# Lab notebook: antibody substitutions against an ArsR family transcription regulator

Target, an ArsR family transcription regulator from Bacillales (possibly one domain of it): MQDIFKAMADPTRREIISILIQQDLTVKEINKRINIPDSTLSHHLEILYRSGLVSKRRSGTFILYSASLSVLEEFIAFISLKFTKT

Starting design, an antibody Fv with a heavy and a light chain: VH: EVQLVESGGGLVQPGGSLRLSCVASGLDFKRYTMSWVRQAPGKGLEWVSAISAVGKLIYYSDSVKGRFTISRDSSMNTLYLQMDSLRVEDTAVYFCARGSPLTSLDILQNFVILPYWGQGTLVTVSS VL: QSVVTQPPSVSAAPGQKVTISCSGGSFNIRNNDVSWYQQLPGTAPKLLIYDNNKRPSGIPDRFSGSKSGTSATLDITGLQTGDEADYYCGTVDSSLKAVVFGGGTKLTVL

Predicted structure:
């Protein structure tokens, strides 16, 4: 859970998640939307991957990234329990 | 195009049960929140229940809490509403509606935007 | 009775403007976004406005929304006979932990 909080603290990483919730994308396709240096984007994706918030798979010669909706919904449920009326 | 088709409505006695289904097509069903909204004859809209894309976040109006159960099956692109202990005041047209993806930590805000609706299915609860 | 209120009816002539209000409080309209829906007779509701003032694709700009304090409004200009419908505001009520709709406003174009 702590790794997820750290991953979600960055506004660029939150935007990457928002994009990937809607569609699975390659790194190039993500960067068309975000428009940051490639090494910076790779760093953000590694943090998101290690946190479990994104997953990746090969599709031909490309890697497709996906938002991990199950992990995201568990995180949101955890916040709702801890920080709202119980 | 996006289509939502409800079924399972009908006439039932008070205390009875019905299960509504909503089959979705023309969209990547697993990415979207889903809602049930009802409208009693001659009355306004009443939100009934909503469910997140994976189904881990579920909400009910107080009027149905404990009696209705929302669920979804992504392999069948289908949303369900199990209605138990039905009352006369549950008589309404029940609409299935597709919400937005969960992108807000203000969870209920994700259920206020309903761009796609089915045609509805009528539930009549009468002796 | 809904926790957000709308006038039961409004009317105006073709080509004119109407304003439909949605009045609430601190637990709903003040701190939460408002959507507006049009329901033509015998049909399902249609989203007109979301996030207080945004139009989905296909909704003409003669429909506009705004929010101030605990009140939201839907403005319809250049009224047409096809605009005769029921109009609903919807929002979150944080106290009820629910989506709530206003009671609806019947628009008559005469």

Every structure and every outcome below is computed by a structure prediction model; no assay has tested any of this binding. Antibody residues are numbered sequentially along each chain.

ArsR family regulators are typically DNA-binding repressors with a winged-helix fold. The site here is mostly helical. Target residues Met8, Arg14, Ile17, Ile21, Leu69, Leu72, Ile76 and Ile79 offer greasy surface, while Glu73, Glu74 and Asp24 add negative charge.

In the starting design's predicted pose, the heavy chain makes all the steady contacts. Heavy-chain Arg31 hydrogen-bonds to the backbone of target Ile21 and forms a salt bridge with target Asp24. Heavy-chain Ser52 hydrogen-bonds to target Glu73, which also receives backbone hydrogen bonds from heavy-chain Ala53, Val54, Gly55 and Lys56. Lys56 adds a salt bridge with target Glu74, and Leu57 packs against target Ile76 and Ala77. From CDR-H3, Leu102 rests on target Glu73, and Leu105 and Ile107 rest on target Ile76. Each candidate below is compared with the running best at that point, beginning with this design.

## Heavy-chain Arg31Asn/Tyr59Thr

This candidate changes two heavy-chain residues, Arg31 in CDR-H1 to Asn and Tyr59 in CDR-H2 to Thr. It is predicted to bind worse, so the starting design remains the running best. Arg31 holds the Ile21 backbone and target Asp24, whereas Tyr59 has no steady target contact. The model gives no dependable placement for the new pair. Asn is uncharged and cannot replace the salt bridge, a likely part of the loss, though the two substitutions are not separated.

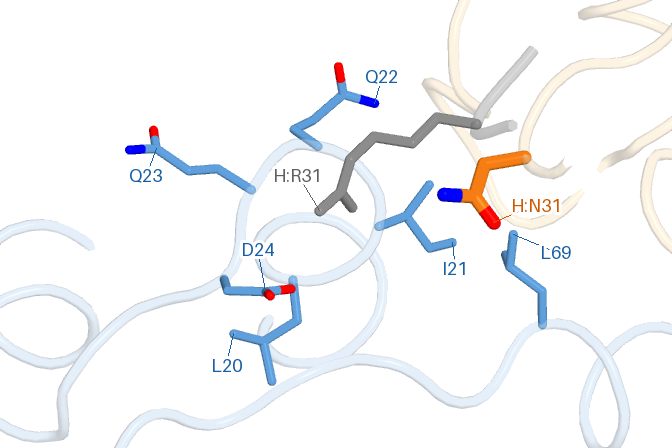
Heavy-chain Arg31Asn, with the old side chain in gray, the new one in orange and target residues including Ile21 and Asp24 in blue. Only one of the repeated predictions is pictured each time, with dashes for its possible hydrogen bonds; the discussion ignores those that don't recur across predictions.

## Heavy-chain Lys56Tyr/Leu57Ala

Two CDR-H2 neighbors change together here, Lys56 to Tyr and Leu57 to Ala. The candidate is predicted to bind far worse and is dropped. Lys56 pairs with target Glu74 and lies along Ser70 and Glu73; Leu57 covers target Ile76 and Ala77. The variant's own pose is too uncertain to read. Tyr lacks the positive charge and Ala offers less greasy surface, so either change may contribute.

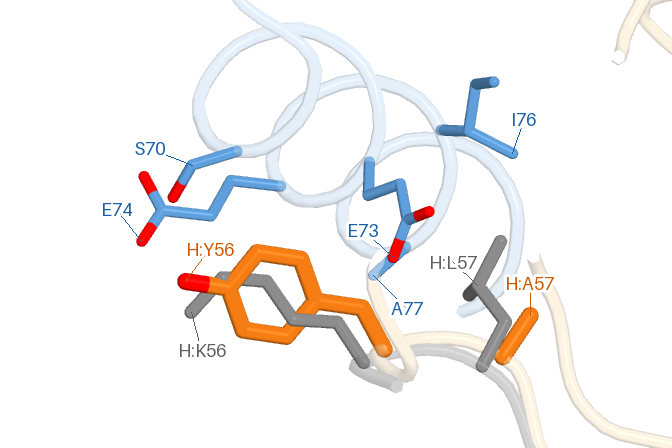
Heavy-chain Lys56Tyr and Leu57Ala, laid onto the earlier design's pose, near target Ser70, Glu73, Glu74, Ile76 and Ala77.

## Light-chain Ser95Arg

Light-chain Ser95, in CDR-L3, becomes Arg. The candidate is predicted to bind about as well as the running best, and the substitution is not carried forward. Neither Ser95 nor Arg95 makes a steady contact with the target. The added positive charge seems to find no partner here, which fits the flat outcome.

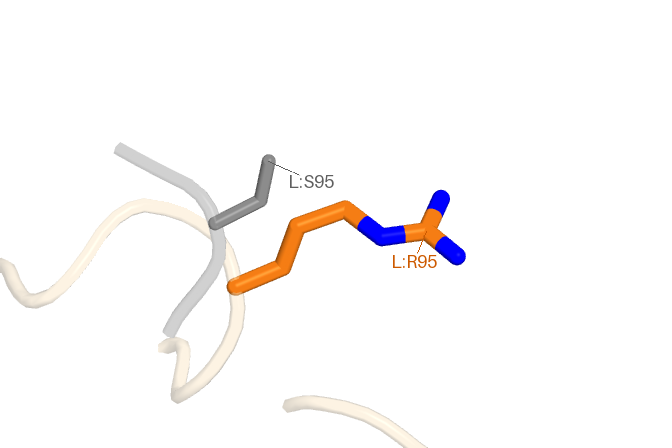
Light-chain Ser95Arg, with no target residue close enough to be drawn.

## Heavy-chain Lys30Arg/Tyr59Ile

Heavy-chain Lys30 in CDR-H1 becomes Arg, and Tyr59 in CDR-H2 becomes Ile. Predicted binding is essentially unchanged, and the starting design stays in place. Residue 30 only grazes target Leu69 before and after, keeping its positive charge, and residue 59 has no steady target contact in either form. Heavy-chain Leu105 newly reaches target Phe75, but this brings no visible gain.

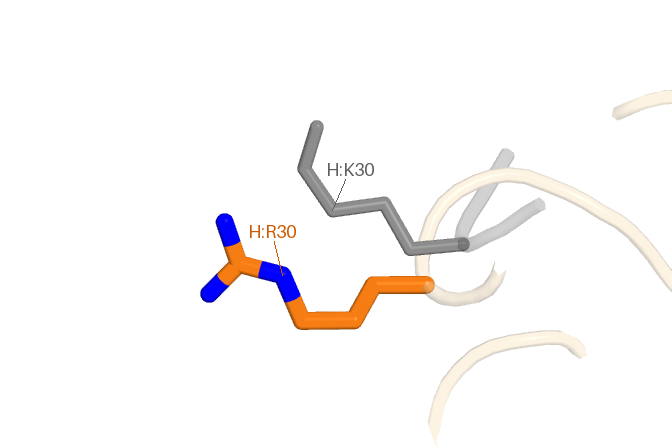
Heavy-chain Lys30Arg, with no target residue close enough to be drawn.

## Heavy-chain Thr103Leu with light-chain Asp33Tyr

One substitution falls in each chain: heavy-chain Thr103 in CDR-H3 becomes Leu, and light-chain Asp33 in CDR-L1 becomes Tyr. The candidate is predicted to bind better and becomes the running best, with both substitutions carried forward. Thr103 has only a glancing contact with target Ile21; Leu103 packs against Ile21 and Gln22. A larger, greasier side chain plausibly suits Ile21. Light-chain residue 33 has no steady target contact before or after, but its share of the gain is untested.

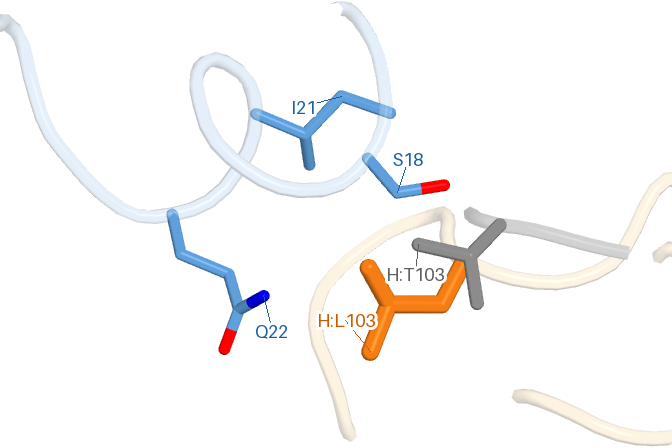
Heavy-chain Thr103Leu beside target Ser18, Ile21 and Gln22.

## Heavy-chain Leu102Ile

A single CDR-H3 substitution turns heavy-chain Leu102 into Ile. This candidate is predicted to bind about equally well, so Leu102 is kept. In the running best, Leu102 packs on target Leu72, Glu73 and Ile76; Ile102 keeps only the Glu73 contact, and neighboring Leu103 loses its packing on target Ile21. The contacts look thinner without a matching drop in predicted binding, and they do not explain why.

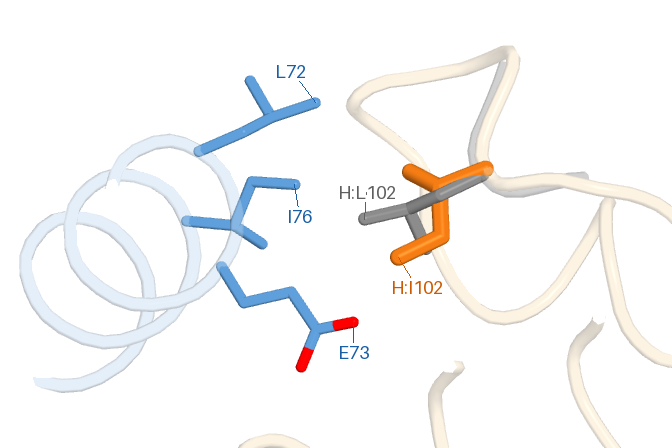
Heavy-chain Leu102Ile near target Leu72, Glu73 and Ile76.

## Heavy-chain Arg31Tyr/Lys56Arg

Heavy-chain Arg31 becomes Tyr while Lys56 becomes Arg. The pair is predicted to bind far worse, and the running best is unchanged. Arg31 now packs on target Gln22 and Gln23 besides holding the Ile21 backbone and Asp24, and Lys56 bridges to Glu74. No reliable pose emerges for the variant. Tyr31 gives up the charge that pairs with Asp24, whereas Arg56 remains positive, so charge loss at position 31 is the plainer suspect, not a proven one.

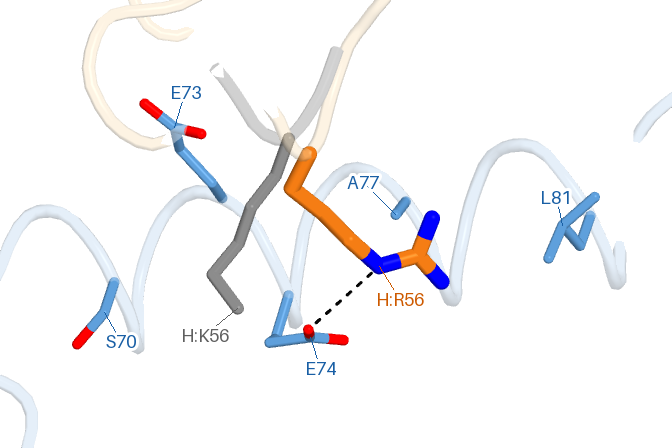
Heavy-chain Lys56Arg near target Ser70, Glu73, Glu74, Ala77 and Leu81.

## Heavy-chain Gly55Asn/Leu105Phe

In this candidate, CDR-H2 Gly55 becomes Asn and CDR-H3 Leu105 becomes Phe. It is predicted to bind worse and goes no further. Gly55 gives a backbone hydrogen bond to target Glu73; Asn55 merely brushes that residue. Phe105 keeps the Ile76 contact and adds Met8, and Leu57 gains contact with Glu73, but Leu103 loses Ile21. The lost hydrogen bond may outweigh the extra packing, though the pair leaves this unresolved.

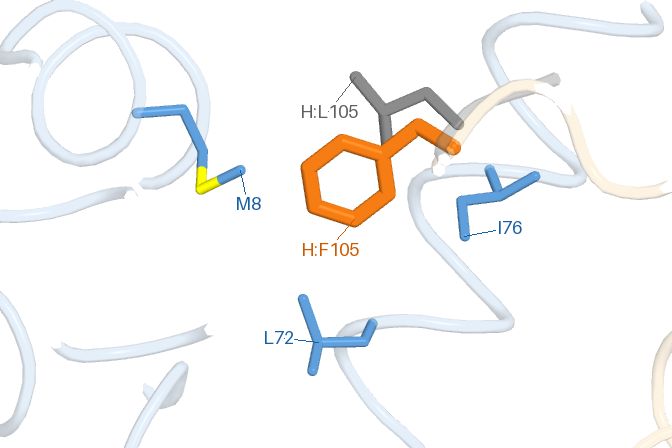
Heavy-chain Leu105Phe near target Met8, Leu72 and Ile76.

## Heavy-chain Leu102Ile with light-chain Lys97Ser

Heavy-chain Leu102Ile returns, now joined by light-chain Lys97Ser in CDR-L3. Predicted binding again stays level, and neither substitution is adopted. Leu102 packs on target Leu72, Glu73 and Ile76, while Ile102 only skims Ile21 and Ile76. Lys97 has a marginal contact with target Thr84 that Ser97 lacks. Losing so slight a light-chain contact would be expected to matter little; the tolerance at position 102 remains unexplained.

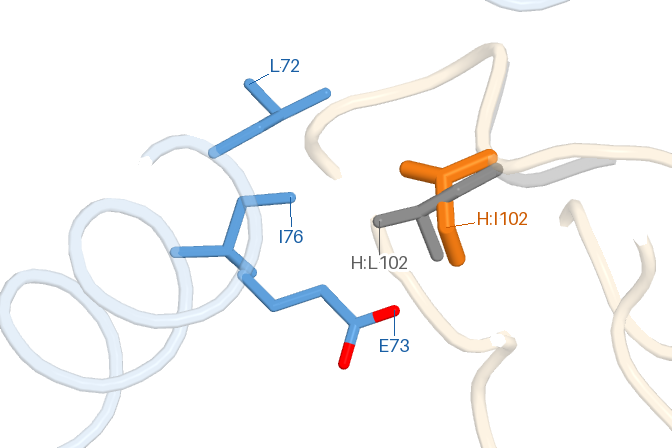
Heavy-chain Leu102Ile, from the candidate that also carries light-chain Lys97Ser, near target Leu72, Glu73 and Ile76.

## Heavy-chain Thr33Pro/Ile107Phe

Heavy-chain Thr33 in CDR-H1 becomes Pro, and Ile107 in CDR-H3 becomes Phe. The candidate is predicted to bind better and is the new running best, carrying both forward. Ile107 has no steady contact in the preceding running best; Phe107 packs on target Ile76. Residue 33 touches nothing steadily in either form.

The rest of CDR-H3 shifts its contacts too. Pro101 gains a backbone hydrogen bond to target Gln22 and Leu103 reaches Met8, while Leu102 and Leu105 leave Ile76 and Leu103 leaves Gln22. A broad aromatic ring against Ile76 is a plausible contributor, but the paired design does not isolate it.

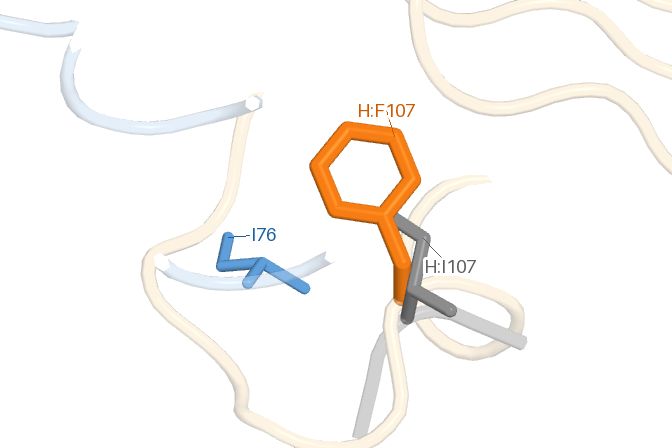
Heavy-chain Ile107Phe against target Ile76.

## Heavy-chain Lys30Thr/Leu57Gly

Heavy-chain Lys30 becomes Thr and Leu57 becomes Gly. This candidate is predicted to bind far worse and is set aside. Residue 30 just touches target Leu69 in both forms. Leu57 packs on target Glu73, Ile76 and Ala77, whereas Gly57, with no side chain to offer, barely meets Glu73. Arg31 also loses its hydrogen bond to the Leu20 backbone and its packing on Gln23, and Ser52 no longer packs on Glu73. New contacts from Leu102 to Ile76 and Phe107 to Glu73 do not compensate. The missing greasy side chain at 57 likely contributes.

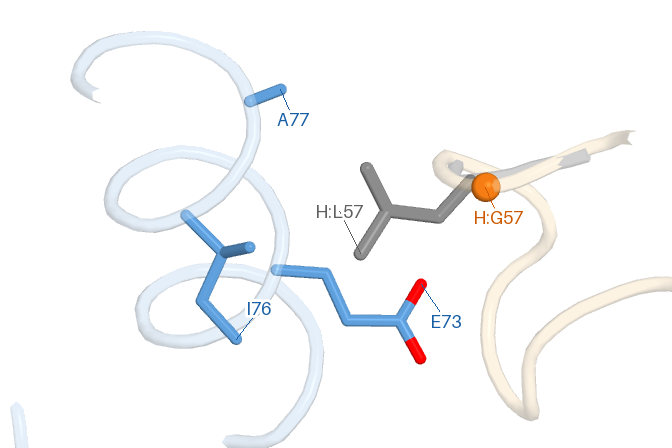
Heavy-chain Leu57Gly near target Glu73, Ile76 and Ala77.

## Heavy-chain Gly55Asn/Leu57Met

Two CDR-H2 substitutions are combined, Gly55Asn and Leu57Met. Predicted binding is far worse, leaving the running best as it was. Gly55 supplies a backbone hydrogen bond to target Glu73, and Leu57 packs on Glu73, Ile76 and Ala77. The model cannot place the variant with any certainty. Met is nonpolar like Leu, so lost greasiness is not an obvious explanation; the bulk added at 55 may matter, but the data cannot divide the blame.

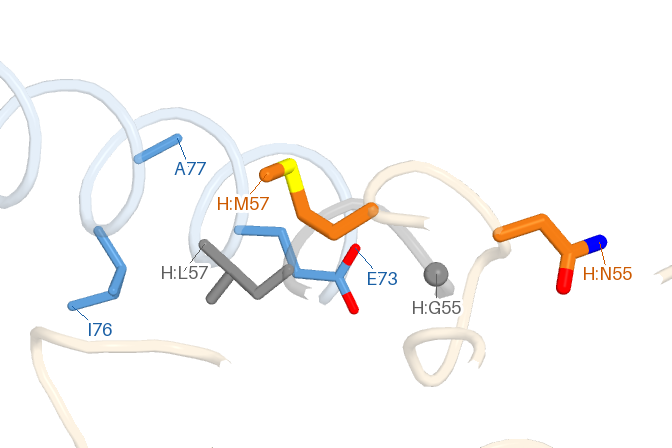
Heavy-chain Leu57Met and Gly55Asn near target Glu73, Ile76 and Ala77.

## Heavy-chain Arg31Gln

Only heavy-chain Arg31 changes, to Gln. The candidate is predicted to bind far worse and is rejected. Arg31 hydrogen-bonds to the backbones of target Leu20 and Ile21, packs on Gln22 and Gln23, and bridges to Asp24. No trustworthy pose is available for Gln31. Gln is polar but uncharged, so loss of the Asp24 salt bridge is the simplest inference, and here no second substitution clouds it.

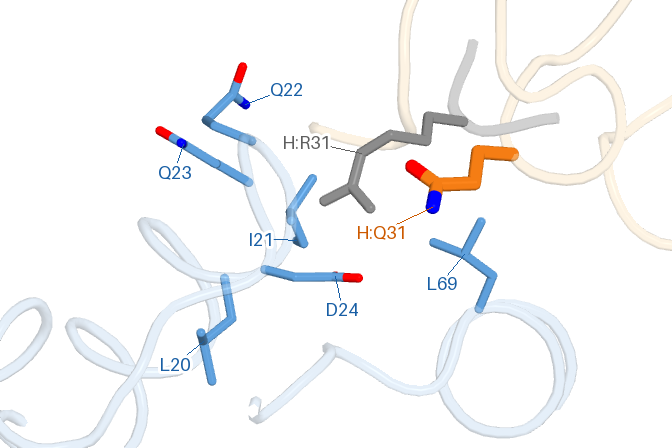
Heavy-chain Arg31Gln near target Leu20, Ile21, Gln22, Gln23, Asp24 and Leu69.

## Heavy-chain Leu102Ile alongside Phe107

Leu102Ile is tried once more, alone, in the background that now holds Pro33 and Phe107. This time it is predicted to bind better and enters the running best. Leu102 has no steady target contact in this background, and Ile102 only lightly touches target Ile21. Elsewhere, Lys56 gains a hydrogen bond to target Ser70. These small changes do not fully account for the gain, but the contrast with the earlier attempts suggests that the effect of residue 102 depends on its surroundings.

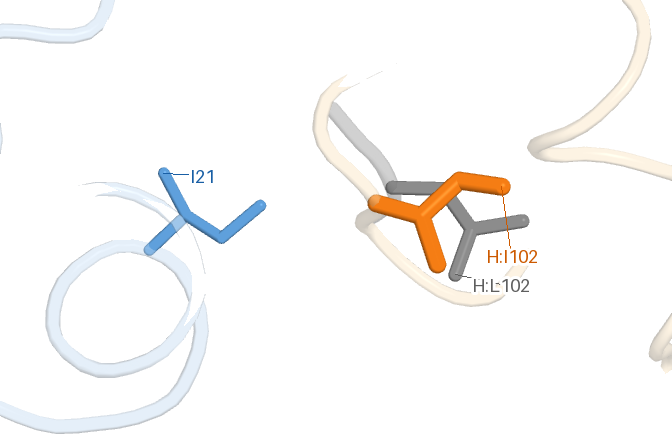
Heavy-chain Leu102Ile near target Ile21.

## Heavy-chain Val54Lys/Leu103Trp

Val54 in CDR-H2 becomes Lys and Leu103 in CDR-H3 becomes Trp, both in the heavy chain. The candidate is predicted to bind far worse and is not kept. Lys54 retains the contacts of Val54 with target Leu69, Ser70 and Glu73, including the backbone hydrogen bond. Leu103 packs on Met8, Arg14 and Ile17; Trp103 packs on Ile21 instead. Arg31 loses its hydrogen bond to the Leu20 backbone, and Lys56 loses the one to Ser70. Trp may be too large for the spot Leu103 fills, though Lys54 could also contribute.

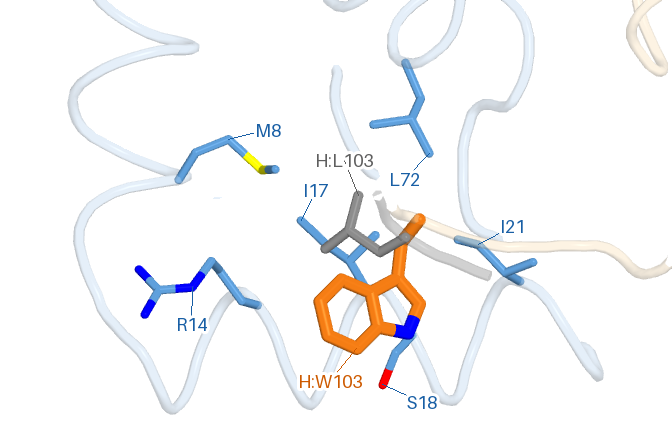
Heavy-chain Leu103Trp near target Met8, Arg14, Ile17, Ser18, Ile21 and Leu72.

## Heavy-chain Ser52Asn/Ser104Ala

Heavy-chain Ser52 becomes Asn, and Ser104 becomes Ala. Together they are predicted to bind far worse, so both serines stay. Ser52 hydrogen-bonds to target Glu73 and packs on it; Ser104 has only a faint contact with Ile76. The variant's placement is unclear. Asn is polar but larger than Ser, so crowding beside Glu73 is possible, with the contribution of Ala104 unknown.

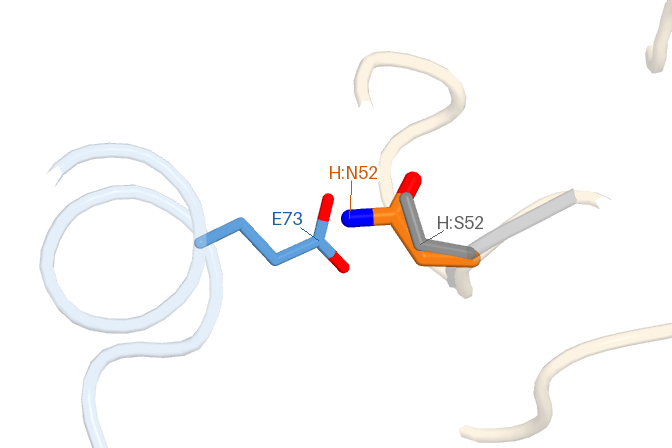
Heavy-chain Ser52Asn, laid onto the earlier design's pose, near target Glu73.

## Heavy-chain Leu57Tyr/Leu103Glu

Two heavy-chain leucines are replaced, Leu57 by Tyr and Leu103 by Glu. The candidate is predicted to bind far worse and is discarded. Leu57 packs on target Glu73, Ile76 and Ala77, and Leu103 on Met8, Arg14 and Ile17. The new pose cannot be read with confidence. A charged Glu is a poor match for greasy Met8 and Ile17, even with Arg14 nearby, but Tyr57 may also be costly.

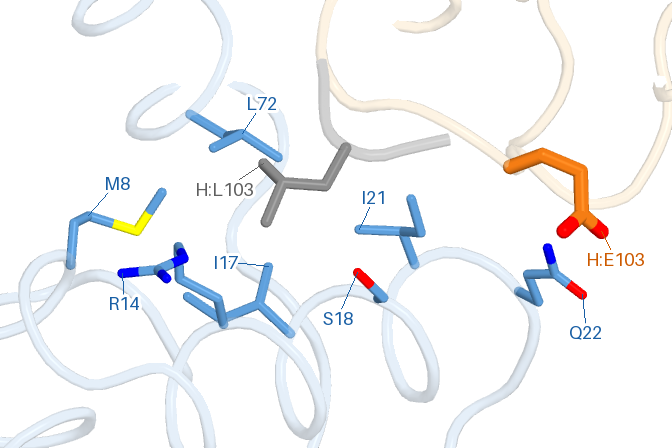
Heavy-chain Leu103Glu, laid onto the earlier design's pose, near target residues including Met8, Arg14, Ile17 and Ile21.

## Heavy-chain Phe107Ile

Heavy-chain Phe107 alone goes back to Ile. This candidate is predicted to bind far worse, and Phe107 is retained. Both side chains pack on target Ile76, so that contact by itself does not explain the difference. Around it, Lys56 loses its hydrogen bond to Ser70, Pro101 loses its backbone hydrogen bond to Gln22, and Leu103 no longer packs on Arg14. The larger aromatic side chain probably helps support this arrangement.

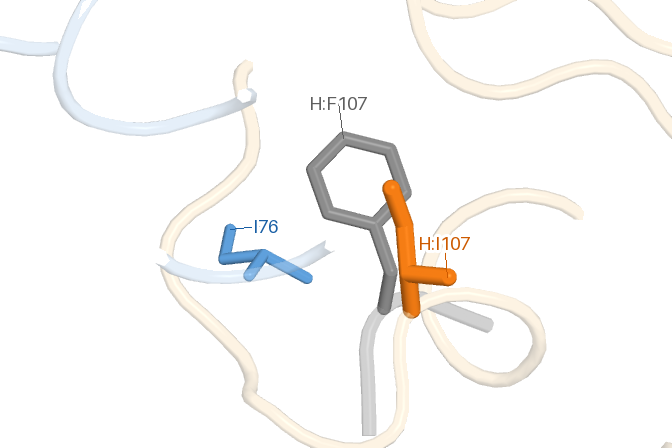
Heavy-chain Phe107Ile against target Ile76.

## The overall best design

The overall best is the running best established by the last Leu102Ile substitution. It carries heavy-chain Thr33Pro, Leu102Ile, Thr103Leu and Ile107Phe with light-chain Asp33Tyr, and is predicted to bind far better than the starting design.

Final design: VH: EVQLVESGGGLVQPGGSLRLSCVASGLDFKRYPMSWVRQAPGKGLEWVSAISAVGKLIYYSDSVKGRFTISRDSSMNTLYLQMDSLRVEDTAVYFCARGSPILSLDFLQNFVILPYWGQGTLVTVSS VL: QSVVTQPPSVSAAPGQKVTISCSGGSFNIRNNYVSWYQQLPGTAPKLLIYDNNKRPSGIPDRFSGSKSGTSATLDITGLQTGDEADYYCGTVDSSLKAVVFGGGTKLTVL

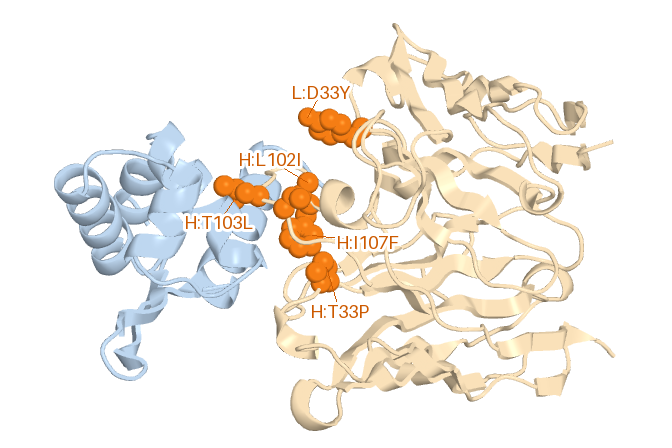
The whole final complex, with the target in pale blue, the binder in pale orange and the side chains that differ from the start as orange spheres.

## What this target wants from a binder

The predictions favor a heavy-chain interface with a positive charge at each side and greasy contacts between. Position 31 wants Arg, to reach target Asp24 and the backbones of Leu20 and Ile21. Gln alone is predicted to be far worse, and Asn and Tyr also fail in pairs. Lys56 suits the acidic patch at target Glu73 and Glu74, but its replacements were only tested alongside other changes.

Target Glu73 is met by a run of CDR-H2 residues. The predictions favor keeping Ser52 and Gly55 there, although neither was tested alone. Leu57 is the best side chain seen against Ile76 and Ala77: Ala, Gly, Met and Tyr all appear in far weaker predicted binders, each with a partner substitution.

In CDR-H3, position 103 favors a mid-sized greasy side chain, with Leu doing better than Thr, Trp or Glu in paired comparisons. Position 107 favors Phe over Ile, a preference the single reversal supports in the final background. Ile at 102 helps only in that later background, so it is worth retesting when its neighbors change.

The light chain makes no steady contact in the final predicted pose, and the changes tried at its positions 95 and 97 bring no gain. The predictions advise against removing the charge at 31, shrinking the side chain at 57, or placing a negative charge at 103, with the last two cautions resting on combined substitutions.